# Tuning a helical minibinder against FliW

The target was the flagellar assembly factor FliW from Syntrophus, or possibly one domain of it: MKISTTRFGMIEISESDIILMRRGILGFEESKKYALLYQDVKNPFLWFQSLDDGATAFVVIDPFLLQPYYQPELNDDTLEKLEIDNPEDVALMVIVSIRSNPVLLTANLRAPIVINAAKKKACQVVLEDSRFPIRYDILKNREFLLGGHCYEISATAP

The starting design was a 63-residue minibinder: QFNEDELTEEVLEELKKRMIDRYEDFVKENPGDGKKAKKLYEMLASIFQFLLDLYLEKKRRNQ

The two are predicted to dock like this:
């Protein structure tokens, strides 16, 4: 499919790289089709680009790079909605934000985007466990950001 | 939506300082681990370049 985007101009996304949101991102529920785009394999940030609205995109990161023991509990409704048969099919992304008072680069570990990598279906899930922070300070993290992102569900940005 | 309006020159300078501090803390705490230190440096530099490019792009759009 081809779409005009504000950031990347005209992009072409193969059908197999389209991720369908079954429960949309809060405030952006009308955007149902997304692609994960990367520009540099050394940069842990990916673009979660809406294919329904070329002006809508989010910066996301694999939360495992920030918290190696990140294991949110997914309820049965989420597992059913995403048709998750094997835990190996689960990929997680969290939205990154810039803040200025104080200056922070944050990740929302409480509201992951849960992706079935095999079936390309996703939901944003708000976790009930308050131990997962909404404003995780990426740069204060003592864990080492050494992992890579998953190529199987992402495409190269133009 | 990524909130790039927060990405001012002042914010960029502070984030750069924090990235330098993060790298220096790692080196101090892990002497002799040069491979991991190099990977951390490259990752932080890549993140900063990403933010700088967004800032410059935003400035061009607002002119």
């Amino acid at each position: 499919m081809k779409i005009s985007t504000t950031r990347f101009g005209m992009i072409e996304i193969s059908e197999s790289d389209i991720i369908l949101m079954r429960r949309g991102i809060l405030g952006f529920e009308e955007s149902k089709k997304y692609a994960l785009l990367y520009q540099d394999v050394k940069n842990p940030f990916l673009w979660f680009q809406s294919l329904d609205d070329g002006a809508t995109a989010f910066v996301v990161i694999d939360p495992f790079l920030l918290q190696p023991y990140y294991q949110p509990e997914l309820n049965d409704d989420t597992l059913e909605k995403l048709e998750i048969d094997n835990p190996e099919d689960v990929a997680l992304m969290v939205i990154v934000s810039i803040r200025s008072n104080p200056v922070l680069l944050t990740a929302n570990l409480r509201a992951p985007i849960v992706i079935n990598a095999a079936k390309k279906k996703a939901c944003q899930v708000v976790l009930e466990d308050s131990r997962f922070p909404i404003r995780y300070d990426i740069l204060k993290n003592r864990e080492f950001l050494l992992g890579g992102h998953c190529y199987e569900i992402s495409a190269t940005a133009p | 939506q990524f909130n790039e309006d927060e990405l001012t020159e002042e914010v960029l300078e502070e984030l750069k300082k924090r990235m330098i501090d993060r790298y220096e803390d790692f080196v101090k705490e892990n002497p002799g681990d040069g491979k991991k230190a190099k990977k951390l440096y490259e990752m932080l530099a890549s993140i900063f370049q990403f933010l700088l490019d967004l800032y410059l792009e935003k400035k061009r759009r607002n002119q």

The site centered on hydrophobic target residues in strands (W47, V59, V96, I98, L105) and nearby loops (F45, V103). R7 and F28 lay toward one end, and L139 and the loop bearing F144 to L146 toward the other. The binder met this surface with an N-terminal loop and two helices.

All structures and binding outcomes here came from computer prediction, and none was measured in an experiment. Each round was built on the current lead, initially the starting design, and compared with it.

## Round 1: L15A + E57P

With L15A + E57P, computed binding went down sharply. Binder L15, in the first helix, had rested on target V103, which alanine hardly reached. E57, in the second helix, had formed a salt bridge with target R7, while proline made no lasting contact. Binder F2 also lost target W47 and its backbone hydrogen bond to A57. Proline lacks the backbone NH a helix needs, so distortion was plausible, but the two substitutions could not be separated.

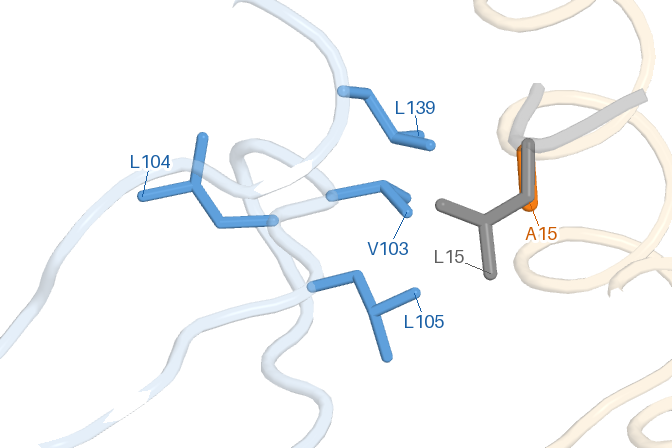
L15A near target V103, L105 and L139, with the old side chain gray, the new one orange and target residues blue. Dashes in these pictures mark polar contacts in a single prediction; the description keeps to bonds found in a majority of the models.

## Round 2: R18Q

R18Q was predicted to boost binding and became the current lead. Glutamine kept this first-helix position's hydrogen bond to the backbone of target V103 and its packing against L139, but gave up the salt bridge to D137. No new contact explained the gain. A shorter, neutral donor may simply have been easier to accommodate beside a leucine.

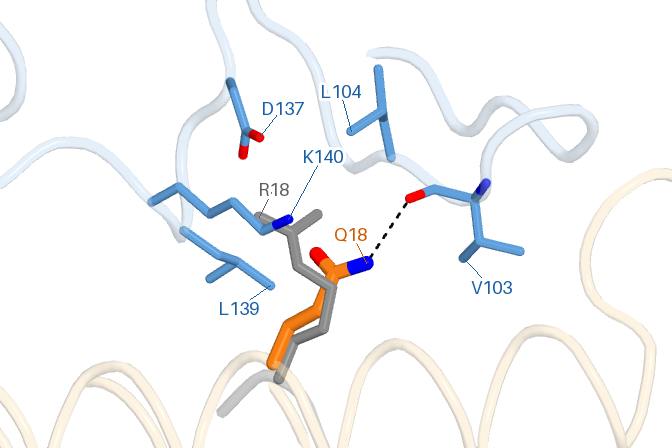
R18Q with target V103, D137 and L139.

## Round 3: Q1P + M19I

The calculation favored Q1P + M19I, and both were carried forward. Each kept its target partner, F28 for position 1 and L139 for position 19. In the second helix, binder L40 and M43 settled against target L145, while K39 and M43 left L146. Proline stacks well on aromatic rings and isoleucine is less flexible than methionine, so either could have helped.

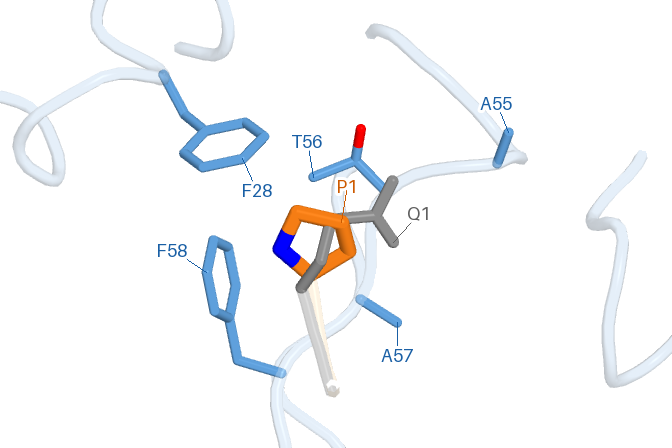
Q1P beside target F28, A57 and F58.

## Round 4: P1E

P1E was predicted to diminish binding. Glutamate still touched target F28, but neighboring binder F2 lost its backbone hydrogen bond to target A57, and L40 and M43 came off target L145. The rigid, nonpolar proline probably suited this aromatic spot better and helped position the loop.

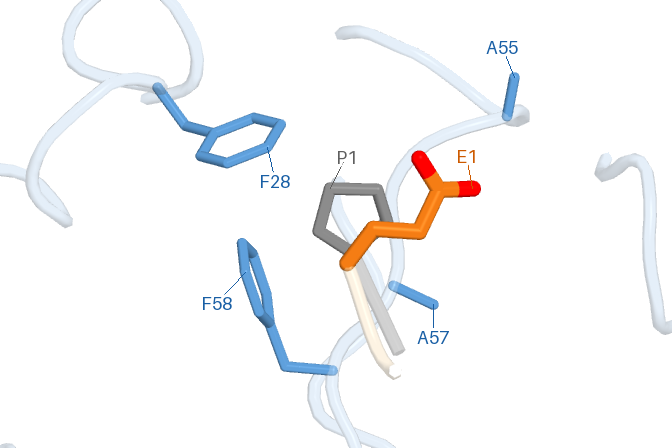
P1E next to target F28, A57 and F58.

## Round 5: K39E + L54A

K39E + L54A left computed binding about the same, so the current lead stayed. Binder K39 had no stable partner, whereas glutamate lay against target L146. Further along the second helix, alanine gave up leucine's packing on target W47 and only grazed R7. That packing appeared dispensable, although the two changes might have offset each other.

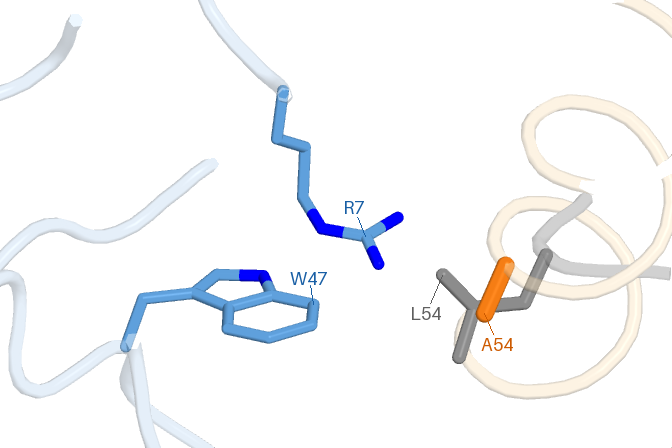
L54A with target R7 and W47.

## Round 6: E4D + K39E + L51F

The calculation was indifferent to E4D + K39E + L51F. Aspartate preserved the binder loop's salt bridge to target R7, and E39 only brushed the target. Binder L51 had scarcely reached target I98, while phenylalanine contacted F45, I98 and L105. However, binder F2 lost target V96, and E6 and L7 lost I98, so the ring may have traded contacts with the loop.

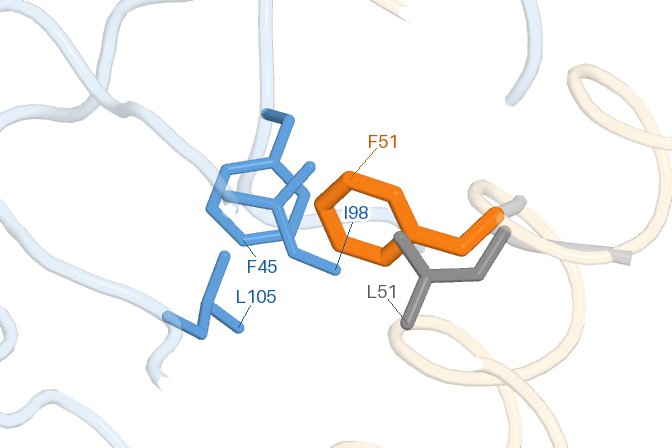
L51F among target F45, I98 and L105.

## Round 7: F48Y

F48Y made no appreciable difference to predicted binding. Neither ring at this second-helix position made steady contact with FliW, so the added hydroxyl had no target partner. Contacts shifted around target F144 to L146 without net effect.

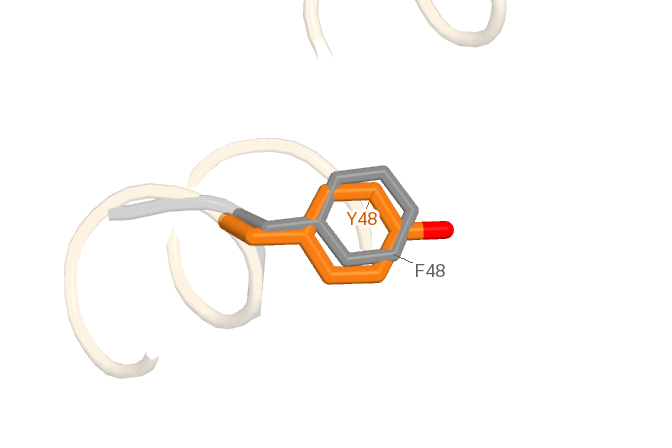
F48Y, with no target residue near enough to be drawn.

## Round 8: E57Q

Computed binding held steady with E57Q. The neutral amide lost the salt bridge to target R7 and remained only at the edge of that residue. The bridge therefore seemed to be worth little, and its loss alone was unlikely to explain round 1.

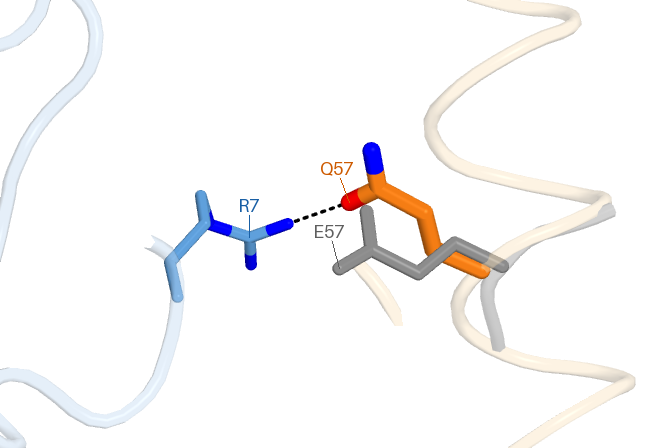
E57Q near target R7.

## Round 9: E4D + L54A

E4D + L54A was predicted to bind about as tightly as the current lead. The shorter acid again paired with target R7, while A54 let go of target W47 and found no replacement. As in round 5, a small residue was tolerated at position 54.

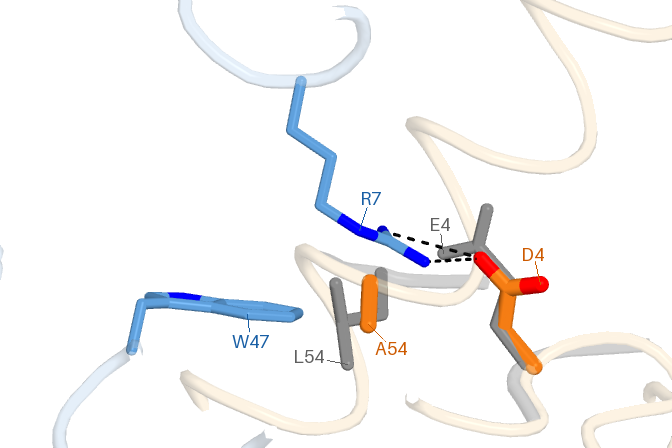
E4D + L54A with target R7 and W47.

## Round 10: L54Y

The calculation disfavored L54Y. Tyrosine retained leucine's contact with target W47 and added R7, but binder F2 lost both W47 and its backbone hydrogen bond to target A57. The larger ring probably crowded the binder loop out of position, costing more than it contributed.

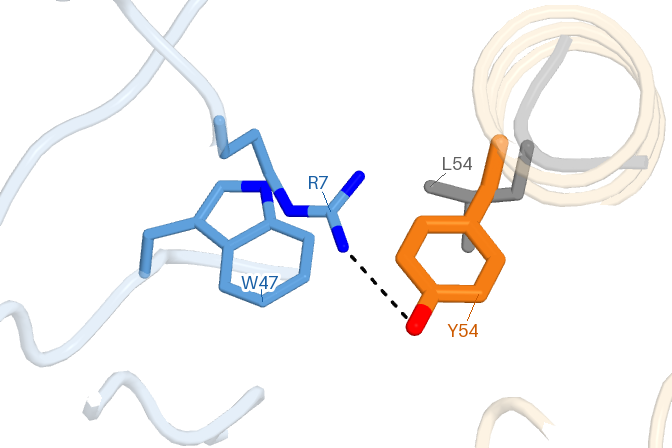
L54Y beside target R7 and W47.

## Round 11: F2Y + V11F

With F2Y + V11F, the design was predicted to bind more weakly. Binder F2 had nestled among target W47, V59, V96 and I98. Tyrosine kept W47, V59 and the backbone bond to A57, but exchanged V96 and I98 for R7. Meanwhile, F11 in the first helix added target I98 to valine's contact with V103. A hydroxyl may have suited the greasy pocket poorly, or F11 may have competed with the loop for I98.

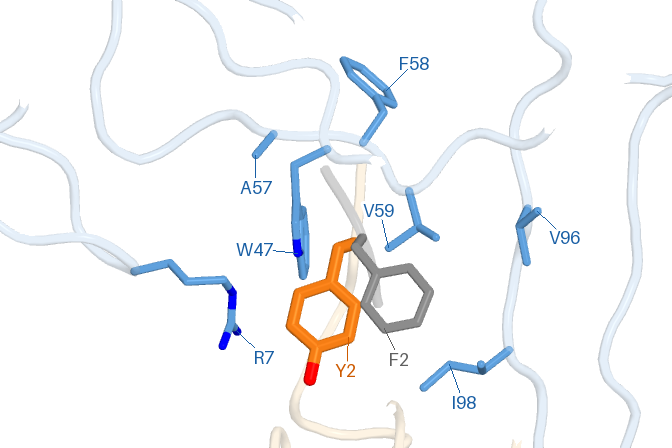
F2Y with target R7, W47, V59, V96 and I98.

## Round 12: E13I + F48Y + L51F

E13I + F48Y + L51F brought no real change in computed binding. Binder positions 13 and 48 stayed clear of the target. F51 reached target F45 and L105, and binder E6 gained a hydrogen bond to the backbone of target S100. Possibly offsetting this, binder F2, L7 and L15 lost target V96, I98 and V103, respectively.

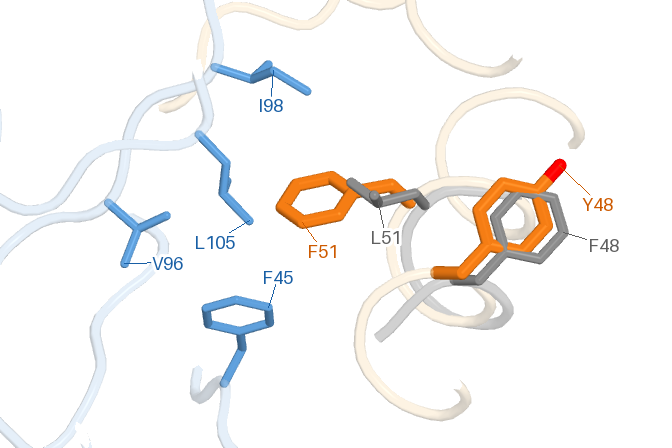
L51F + F48Y with target F45, V96, I98 and L105.

## Round 13: E14Y + K36S + F50I

E14Y + K36S + F50I was predicted to diminish binding greatly. Position 14 stayed on target V103, and position 36 was marginal before and after. The clearest change was in the second helix, where binder F50 had spanned target N43, F45, W47 and V59, but isoleucine reached only W47. Binder F2 lost target W47 and its bond to A57, and Q18 lost its bond to target V103. Removing the broad aromatic ring was the likeliest cause, though F50I was never tested alone.

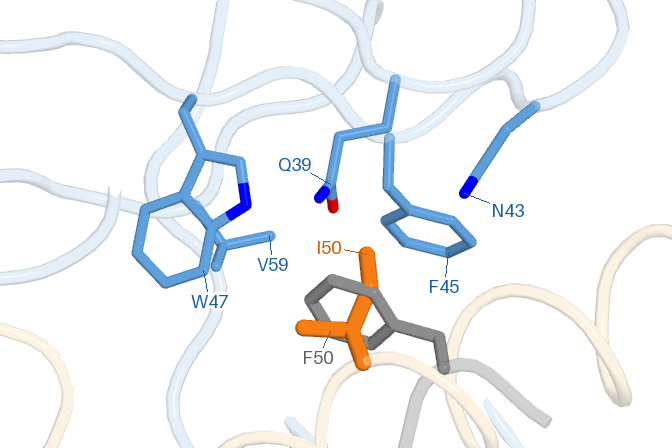
F50I against target N43, F45, W47 and V59.

## Round 14: E4D + L51F

Predicted binding stayed level with E4D + L51F. D4 kept the salt bridge to target R7, and F51 extended to target F45, I98 and L105. As in round 6, the binder loop gave up packing on target V96 and I98, again suggesting an even exchange.

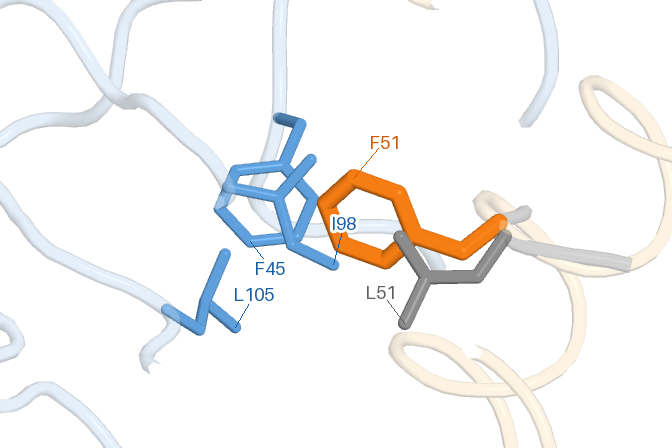
L51F with target F45, I98 and L105.

## Round 15: N3M + L54E + E57K

Computed binding went down with N3M + L54E + E57K. Methionine could not reproduce the hydrogen bond from binder N3 to the backbone of target I98. E54 still lay on target W47, now placing a charge against the ring. K57 lost the salt bridge to target R7 and merely skimmed Q39. Round 8 suggested that the bridge was expendable, but a positive charge near R7 could have hurt, as could either of the other substitutions.

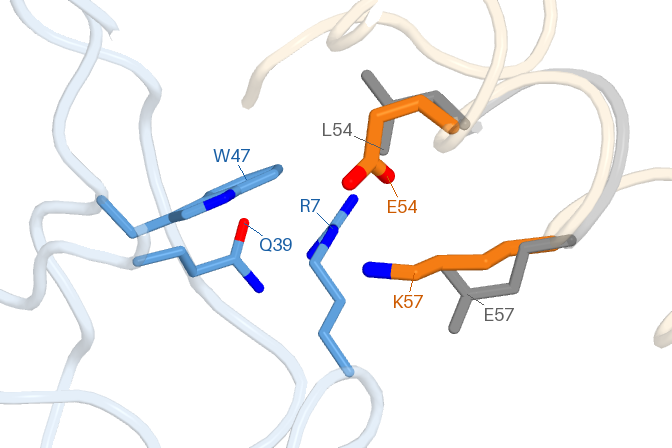
L54E + E57K near target R7, Q39 and W47.

## Round 16: F2I

F2I was neither favored nor disfavored by the calculation. Isoleucine left target W47, kept V59, V96 and I98, and added S97. Its backbone hydrogen bond switched from target A57 to I98. The pocket apparently accepted an aliphatic side chain, with the loop finding another way to pair with the target backbone.

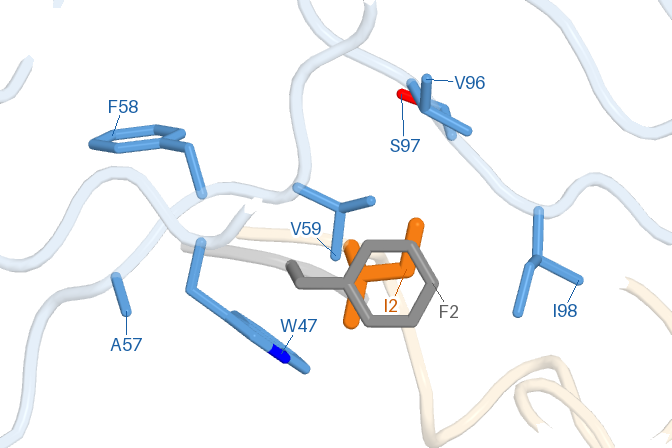
F2I among target W47, A57, V59, V96 and I98.

## Round 17: D21E + L51F + L54A

D21E + L51F + L54A was predicted to bind more tightly and became the current lead. Binder position 21 had no steady target contact with either acid. F51 packed against target F45 and L105, while A54 exchanged packing on W47 for a backbone hydrogen bond to R7. Binder E6 gained target R99 and the S100 backbone, and E57 lost its salt bridge.

L51F and L54A had each appeared in neutral rounds, but never together. Shrinking position 54 may have let the helix settle around the larger ring, although a contribution from D21E could not be excluded.

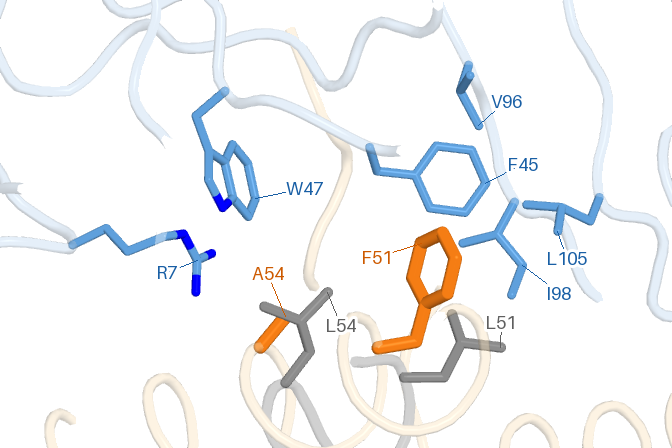
L51F + L54A with target R7, F45, W47 and L105.

## Round 18: L44W

L44W sent computed binding down. Leucine in the second helix had packed on target F144, whereas tryptophan leaned on L139. Binder L15 lost target L105, and R22 lost its bond to the backbone of target R142. New salt bridges to target D137 and E143 did not compensate, suggesting that the indole was too bulky for the existing fit.

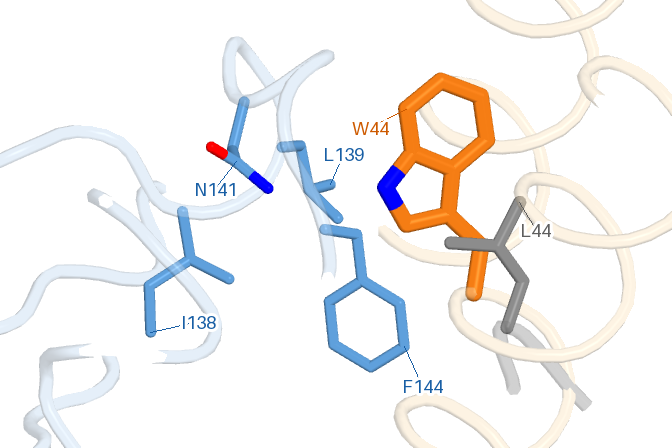
L44W near target L139, N141 and F144.

## Round 19: E4D + K28R

E4D + K28R left predicted binding essentially unchanged. D4 maintained the salt bridge to target R7, and binder position 28 had no steady target contact as lysine or arginine. Binder E57 regained its bridge to R7 without evident benefit, consistent with round 8.

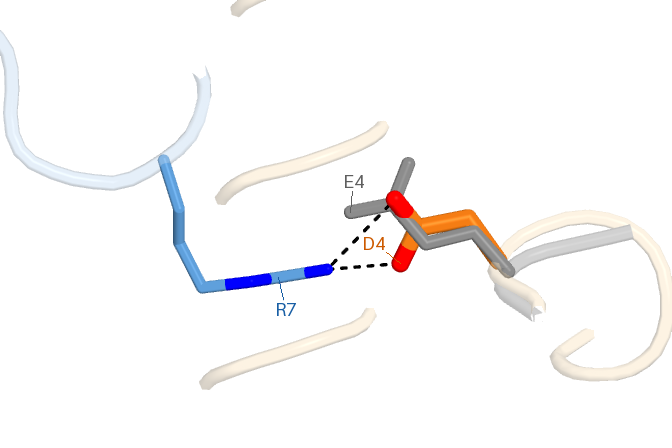
E4D beside target R7.

## The final design and what FliW wants

The best design came from round 17 and carried Q1P + R18Q + M19I + D21E + L51F + L54A. It had a confidently modelled interface and was predicted to bind far more tightly than the start.

Its sequence was: PFNEDELTEEVLEELKKQIIERYEDFVKENPGDGKKAKKLYEMLASIFQFFLDAYLEKKRRNQ

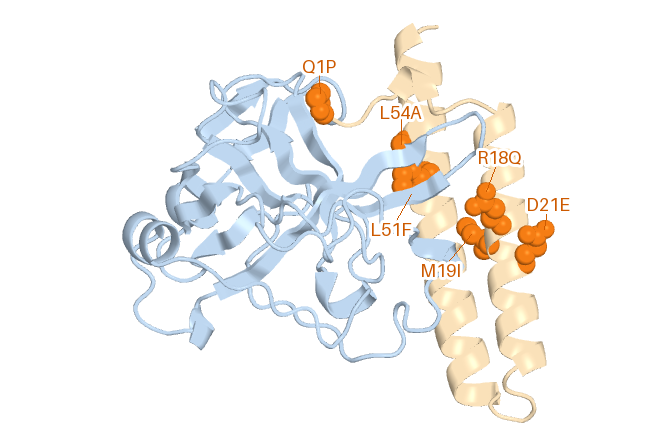
The whole final complex, with the target pale blue, the binder pale orange and the side chains that differ from the start as orange spheres.

The predictions favored a hydrophobic center anchored by the binder's loop and second helix. In the loop, that meant proline at position 1 against target F28, and phenylalanine or isoleucine at position 2 against V59 and I98, with a backbone hydrogen bond to the target. In the helix, it meant a broad aromatic ring at position 50 across target F45, W47 and V59. Phenylalanine at 51 was favored only in the combination that included alanine at 54.

Toward the other end, the calculations favored a neutral hydrogen bond donor, binder Q18, on the backbone of target V103. Medium-sized hydrophobic residues completed the fit, with binder L15, I19 and L44 on target L105, L139 and F144, respectively. Either acid served at binder position 4 opposite target R7, while the salt bridges from positions 18 and 57 appeared unnecessary.

The predictions argued against glutamate at binder position 1, tryptophan at 44 and tyrosine at 54. Proline in the second helix, smaller residues at 15 or 50, and the other members of disfavored combinations were also suspect, though never isolated. Extra bulk and extra contacts were a poor bargain in these models when they displaced the binder's existing anchors.